Nanobody swaps against a SufE family protein

The target is a SufE family protein from Proteiniphilum sp.

Target sequence: MTLKDYQDLFVDEFALFDQWSDKYNLLIEYADSSPRRLTQDLLRHRISNCLSRTYFRAENIDGMISIEGWSNSSIMHGLIVYIKKMFHNIPVQDLREVPIDFHVRSGLVDHVTPFRKAAILEIIERINVLLENKT

Starting nanobody, numbered sequentially along the chain: EVQLQESGGGLVQAGGSLRLSCAASGSISSFFSMGWYRQAPGKQREVVAVIFGRGLIYYVDSVKGRFTISRDNAKNTVYLQMNSLKPEDTAVYYCNVRDFRGLLRSEWGKGTLVTVSS

This is the structural model for those sequences.
């Protein structure tokens, strides 16, 4: 699956449910889909605009996107888990052709509190700056 | 590799009931979701019902109150109890499973025909 396909899948699954409580439960389903693991290294990468304890790191490793993250909020953690899977084995250069917009297209960032919106946008920016890294 | 086997389809009169089963076998550890889709002649495949690992459930509006999805994790089996069947429910019903470990991957059954006569 491509980066576009993963974003479309998120938007389509979010759209299955009319109620925001069910959409949040879907994010919790994502959170429970893999073991939660907070590493010592990840503690250096706190998201500054989040009221919950949330850590997120994006790196360029040999031209490939590498993502780690954790949150004590199941909603934020579920989002991070999906983002980690979305960018699994994705070249950094794919960001030139496929913008990250699933958070806008799903309505998520327009629904959440201002602090959650800021935290989500900070997460997305940490990925986007990988493309701006110099040759 | 995951293999899916649907059963329980057939011919039934309107107002009747059927129970579909889909047993998953092969290299399976856990599922993010299990579900049922259907395709009527000349139509696009549509989602009917999905059940997630924590018990979140989706139904398409046309089957709410008539169909019930459930799963038996010990048997890796998903069920669709179809009550108050209508001619509009006539379709090939497909089982679908998604494994969210490592990769987002969808596995499909071969389908089972449900025919509802008036």
């Amino acid at each position: 699956m491509t980066l576009k396909d993963y974003q479309d899948l998120f938007v389509d699954e979010f759209a299955l449910f009319d109620q925001w409580s069910d959409k949040y439960n879907l994010l919790i389903e994502y959170a429970d889909s893999s073991p939660r693991r907070l590493t010592q290294d990840l503690l250096r990468h706190r998201i500054s605009n989040c009221l919950s304890r949330t850590y997120f790191r994006a790196e360029n490793i040999d031209g490939m996107i590498s993502i780690e993250g954790w949150s004590n909020s199941s909603i934020m953690h579920g989002l991070i888990v999906y983002i980690k899977k979305m960018f699994h084995n994705i070249p950094v250069q794919d960001l030139r052709e496929v913008p990250i917009d699933f958070h806008v297209r799903s309505g998520l960032v327009d629904h959440v509190t201002p602090f959650r919106k800021a935290a989500i946008l900070e997460i997305i920016e940490r990925i986007n700056v990988l493309l701006e890294n110099k040759t | 590799e995951v293999q899916l086997q649907e059963s329980g389809g057939g011919l039934v009169q309107a107002g009747g009931s059927l129970r579909l089963s889909c047993a998953a076998s092969g290299s399976i550890s856990s599922f993010f979701s299990m579900g049922w889709y259907r395709q009527a002649p000349g139509k696009q495949r549509e989602v009917v019902a999905v059940i997630f690992g924590r018990g979140l459930i989706y139904y398409v509006d046309s089957v709410k109150g008539r169909f019930t999805i459930s799963r038996d994790n010990a048997k890796n089996t998903v069920y669709l109890q179809m009550n108050s069947l209508k001619p509009e429910d006539t379709a090939v019903y497909y089982c679908n499973v998604r494994d969210f470990r490592g990769l987002l991957r969808s596995e499909w059954g071969k389908g089972t025909l449900v025919t509802v006569s008036s």

All structures and outcomes here are computed predictions that have not been tested by experiment.

Claim: the G55A candidate and the starting nanobody are predicted to bind the target about equally. True or false?

Prediction: False; the candidate binds better. In the binder's CDR2 loop, Gly55 only grazes target Glu29, whereas Ala55 makes a backbone hydrogen bond to it. Alanine is less flexible than glycine and may steady the turn. Nearby contacts shift too: binder Gly53 loses its own bond to Glu29, and binder Phe52 trades that residue for target Glu13 and Leu16. This candidate becomes the baseline.

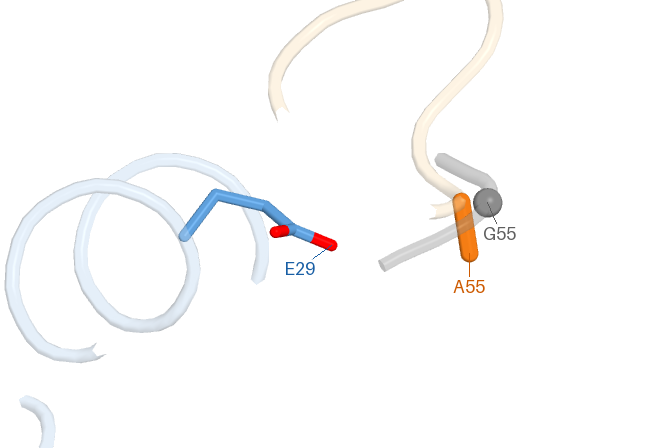
G55A beside target Glu29, with the old side chain in gray, the new one in orange and target residues in blue. Each close-up shows one of several predicted models, with close polar atoms joined by dashes; the text goes by what most predictions agree on, which may be fewer bonds.

Is the A55G+G102N candidate expected to be a stronger binder than the baseline?

Prediction: Yes, stronger. Restoring binder Gly55 reverses the contact changes just described, leaving Asn102 in CDR3 as the only difference from the start, so the advance over the start belongs to G102N. The contacts do not explain it: Gly102 brushes target Lys85, and Asn102 merely brushes target Tyr6. The new baseline carries G102N alone.

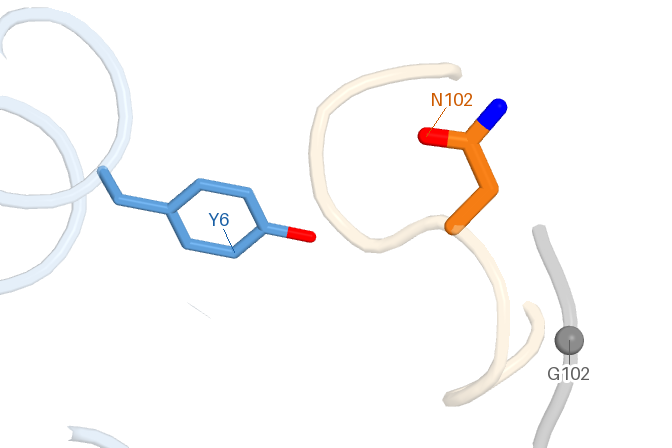
G102N near target Tyr6, with the old binder laid onto the new pose.

Would L56I+Y58N+R98N be a gain or a loss for modelled binding?

Prediction: A large loss. In the baseline's CDR2, Leu56 lies against target Phe17, Asp22, Asn25, Leu26 and Glu29, and binder Tyr58 covers target Leu16 and Phe17. Arg98 in CDR3 forms a salt bridge with target Glu13. The candidate cannot be placed reliably on the target. Reshaping the leucine, removing the ring and losing the charge could each contribute. The baseline stays.

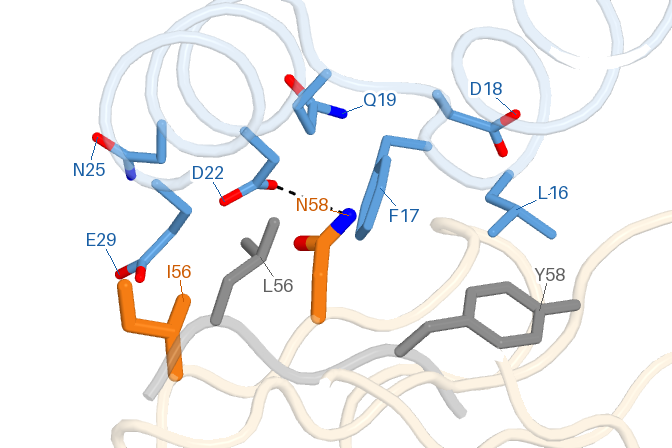
L56I+Y58N with target Leu16, Phe17, Asp22, Asn25 and Glu29.

What is F52R+G53L+Y58G likely to do to binding?

Prediction: Likely diminish it greatly. All three swaps lie in CDR2, where Phe52 rests on target Leu26 and Glu29, the Gly53 backbone bonds to target Glu29, and Tyr58 meets target Leu16 and Phe17. No dependable complex emerges afterward. Stripping two aromatic rings from a largely nonpolar patch is a plausible cause, although no single swap can be blamed. None is kept.

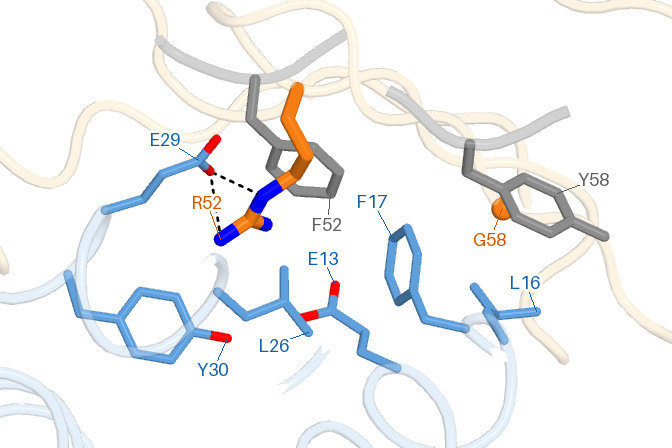
F52R+Y58G with target Glu13, Leu16, Phe17, Leu26, Glu29 and Tyr30.

Does G53A+I57F+L103I reduce the binder's predicted affinity?

Prediction: Yes, it reduces it. In CDR2, Ala53 keeps the backbone bond to target Glu29, and Phe57, like the isoleucine it replaces, hardly reaches target Phe17. More changes in CDR3. Binder Leu103 contacts target Tyr6, Tyr82 and Lys85, whereas Ile103 keeps only Lys85 of these and adds Tyr30. Binder Phe100 also loses target Val81 and Lys85. Isoleucine branches closer to the backbone and may unsettle this loop despite some new packing elsewhere, but its effect is not isolated. The baseline is unchanged.

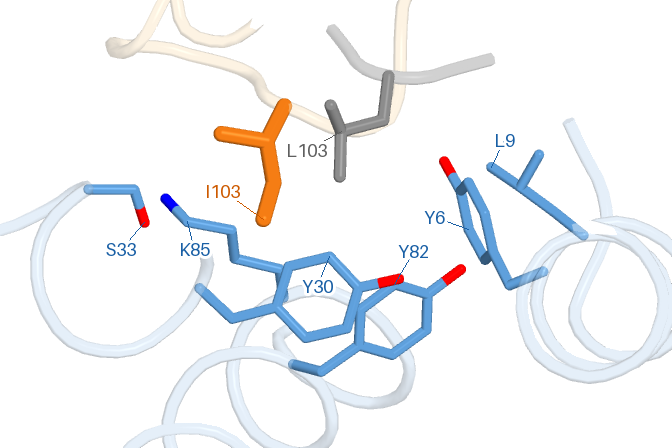
L103I among target Tyr6, Leu9, Tyr30, Ser33, Tyr82 and Lys85.

Claim: the L56K+L104K candidate and the baseline are predicted to bind about equally. True or false?

Prediction: False; the candidate binds far worse. Binder Leu56 sits by target Phe17 and Leu26, while Leu104 in CDR3 lies along the target's first helix at Thr2, Asp5, Tyr6 and Leu9. With two lysines, the binder has no trustworthy placement. Both sites include acidic residues, but the cost of burying a charge probably outweighs any attraction at one or both. The leucines stay.

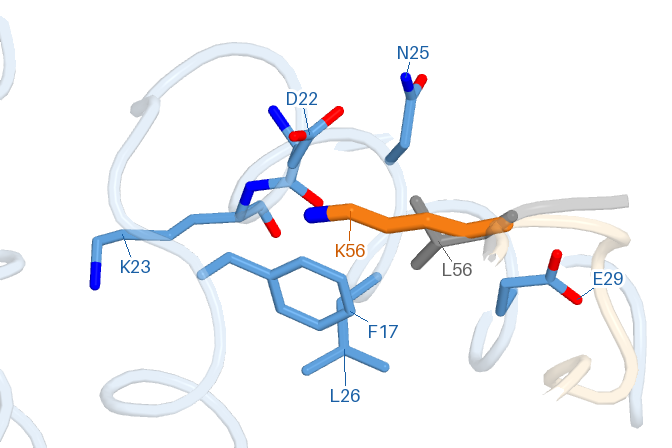
L56K near target Phe17, Asp22, Asn25, Leu26 and Glu29, with the candidate laid onto the earlier design's pose.

Is the L104M candidate expected to be a stronger binder than the baseline?

Prediction: No, much weaker. Binder Met104 still touches target Tyr6 and Leu9 and reaches Met1, but gives up leucine's contacts with target Thr2 and Asp5. Both side chains are nonpolar and similar in size, which suggests that this helix suits leucine's branched shape better than a flexible, unbranched chain. Leu104 is retained.

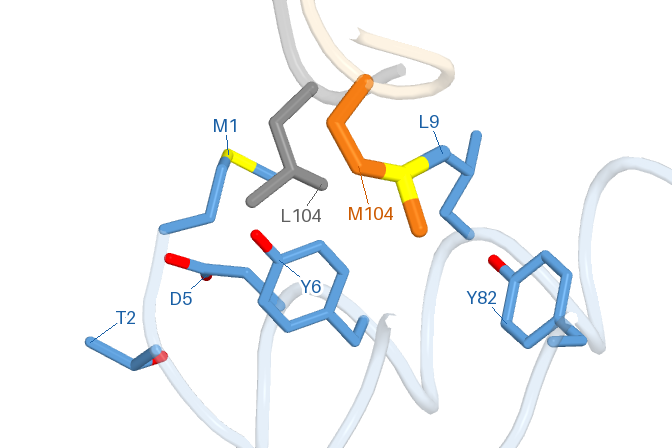
L104M with target Met1, Thr2, Asp5, Tyr6, Leu9 and Tyr82.

Would F52L be a gain or a loss for modelled binding?

Prediction: A large loss. Binder Phe52 presses against target Leu26 and Glu29, and with leucine in its place no convincing bound arrangement appears. Because this swap comes alone, it suggests that being nonpolar is insufficient here, and that the reach and flat face of a ring matter. The baseline keeps Phe52.

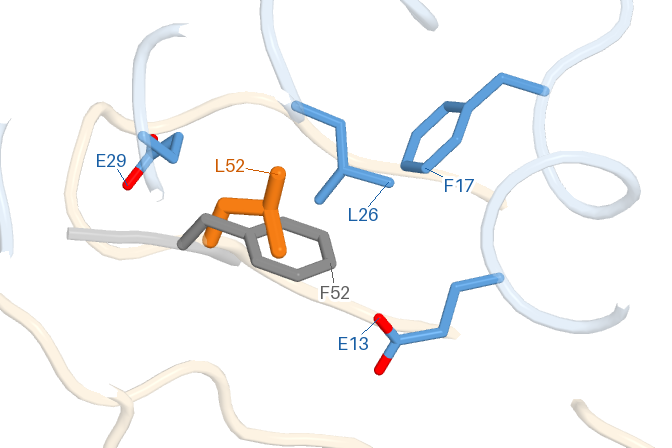
F52L with target Glu13, Phe17, Leu26 and Glu29.

What is F52Y+Y58F+F100L likely to do to binding?

Prediction: Likely enhance it. Binder Tyr52 keeps the ring's contacts with target Leu26 and Glu29, adds packing with Glu13 and Phe17, and hydrogen bonds to Glu13. A ring tipped with a hydroxyl seems well suited to a nonpolar patch bordered by a carboxylate. Binder Phe58 covers target Leu16 and Phe17 just as tyrosine does.

In CDR3, Leu100 keeps the contact with target Ser33 and the backbone bond to Lys85, but lacks phenylalanine's packing against Tyr30, Val81 and Lys85. Meanwhile, binder Asn102 gains a hydrogen bond to target Tyr6, and Phe32 in CDR1 reaches target Ser33. The new hydrogen bonds may explain the improvement, but credit belongs to the three swaps together. All join G102N in the baseline.

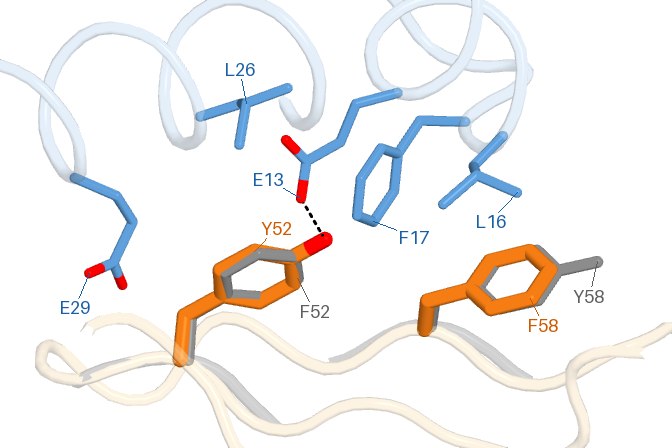
F52Y+Y58F with target Glu13, Leu16, Phe17, Leu26 and Glu29.

Does Y52F+N102M+L103Y reduce the binder's predicted affinity?

Prediction: Yes, it reduces it sharply. Without the hydroxyl, binder Phe52 loses target Glu13. Binder Met102 has no lasting contact to replace asparagine's bond to target Tyr6. The bulkier binder Tyr103 keeps a backbone bond to target Tyr6 and contact with Lys85, but exchanges packing against Tyr6, Tyr30 and Tyr82 for His88. The lost hydrogen bonds and the lost fit among the target's tyrosines may both matter. The swaps are dropped.

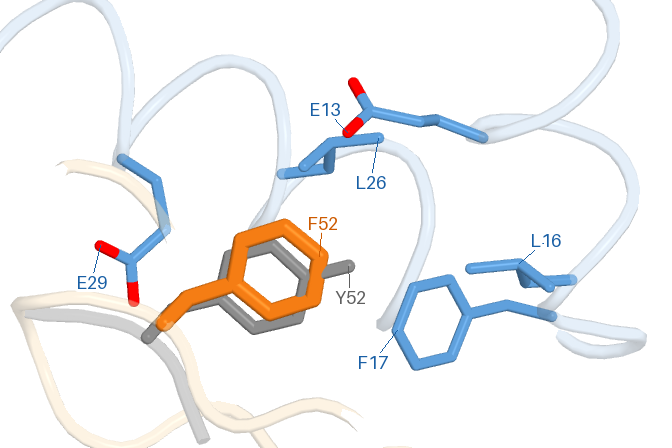
Y52F with target Glu13, Leu16, Phe17, Leu26 and Glu29.

Claim: the Y52K candidate and the baseline are predicted to bind about equally. True or false?

Prediction: False; the candidate binds far worse. Lysine could in principle pair with target Glu13, the hydrogen bond partner of binder Tyr52, yet the complex is no longer modelled with confidence. As with F52L, the likely problem is the missing ring, which here spans target Phe17, Leu26 and Glu29. Tyr52 stays.

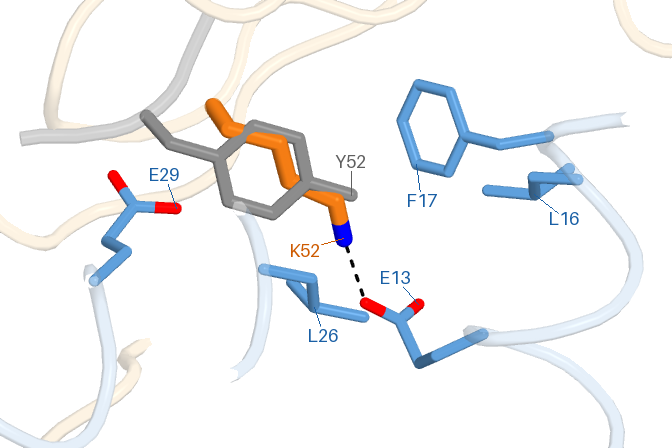
Y52K with target Glu13, Leu16, Phe17, Leu26 and Glu29.

Is the L100V candidate expected to be a stronger binder than the baseline?

Prediction: No, about equivalent. Binder Val100, like Leu100, touches target Ser33 and makes a backbone hydrogen bond to target Lys85. That bond does not call for a particular side chain, which may be why a smaller nonpolar residue serves equally well. The baseline keeps Leu100.

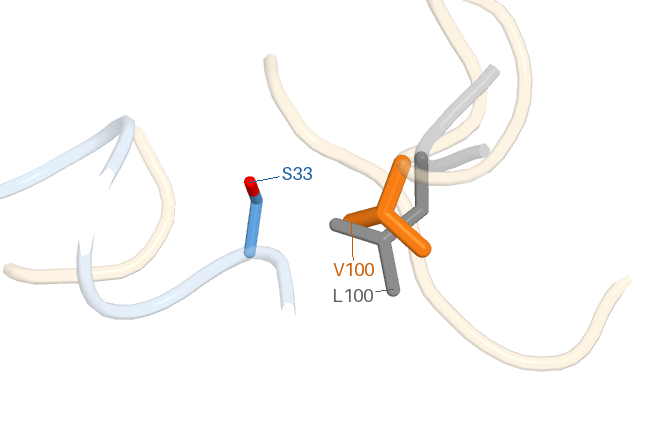
L100V beside target Ser33.

Would L104P be a gain or a loss for modelled binding?

Prediction: A large loss. Binder Pro104 touches target Met1 and Tyr6, giving up leucine's contacts with Thr2, Asp5 and Leu9. The effect spreads along CDR3, where Asn102 loses its hydrogen bond to target Tyr6 and Leu103 its packing against the same residue. Proline's short, rigid ring probably covers less of the helix and distorts the loop. Leu104 again remains.

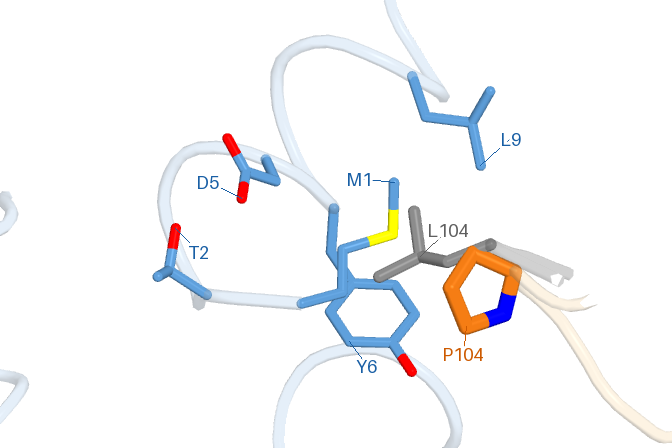
L104P with target Met1, Thr2, Asp5, Tyr6 and Leu9.

What is G53L+R98H+R101N likely to do to binding?

Prediction: Likely little or nothing. Binder Leu53 preserves the backbone bond to target Glu29 and adds contact with Asp32. In CDR3, His98 loses arginine's salt bridge to target Glu13 and its packing against Leu9, while binder position 101 only skims target Tyr6 and Lys85 with either residue. Binder Tyr52 also stops packing against target Glu13. The salt bridge may be dispensable, or the new contact may offset its loss. The baseline stands.

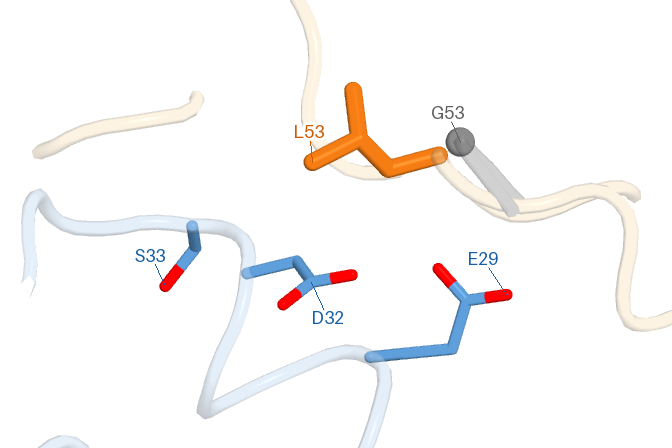
G53L with target Glu29, Asp32 and Ser33.

Does N102G reduce the binder's predicted affinity?

Prediction: Yes, it reduces it. Binder Gly102 makes a backbone bond to target Lys85 in place of asparagine's bond to Tyr6. Next door, Leu103 loses its packing against target Tyr6 and Tyr30, although binder Leu104 gains target Tyr82 and Lys85. Binder Gly55 also loses a backbone bond to target Glu29. Asparagine may help seat CDR3 where glycine leaves it looser, consistent with the earlier gain from G102N. Asn102 is kept.

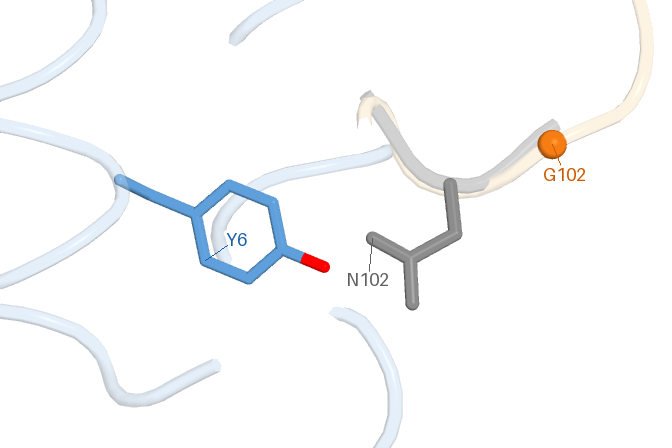
N102G beside target Tyr6.

The best design overall carries F52Y+Y58F+F100L+G102N. It is predicted to bind far better than the starting nanobody, and its interface is modelled with confidence.

Final sequence: EVQLQESGGGLVQAGGSLRLSCAASGSISSFFSMGWYRQAPGKQREVVAVIYGRGLIFYVDSVKGRFTISRDNAKNTVYLQMNSLKPEDTAVYYCNVRDLRNLLRSEWGKGTLVTVSS

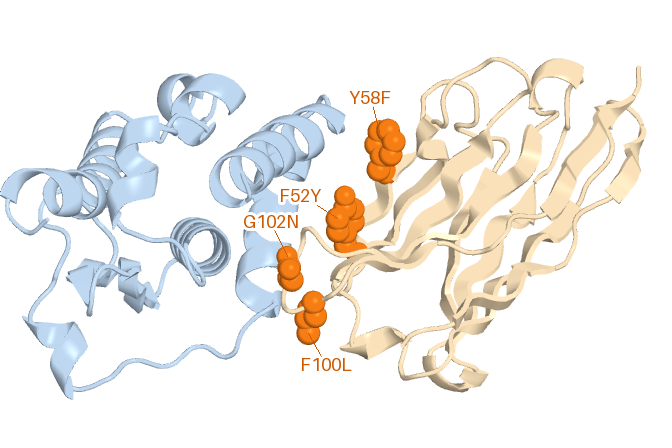
The whole final complex, with the target in pale blue, the binder in pale orange and the side chains that differ from the start as orange spheres.

The predictions favor a binder that grips this target with both CDR2 and CDR3. In CDR2, position 52 needs an aromatic ring, and the best design uses a tyrosine that also bonds to target Glu13. Binder Leu56 and a ring at 58 cover the patch formed by target Leu16, Phe17 and Leu26, although neither position is tested alone. The backbone of binder residues 53 to 56 bonds to target Glu29, and binder Arg54 pairs with target Asp32.

In CDR3, the predictions favor Asn102 bonding to target Tyr6 and Leu104 lying along the target's first helix. Combined swaps also point to binder Leu103, nestled among target Tyr6, Tyr30 and Tyr82. Binder position 100 accepts leucine or valine, and positions 53, 98 and 101 tolerate at least one joint change. The swaps to avoid are those that remove the ring at 52, put glycine at 102, place lysines at 56 and 104 together, or reshape Leu104, even with a residue as similar as methionine.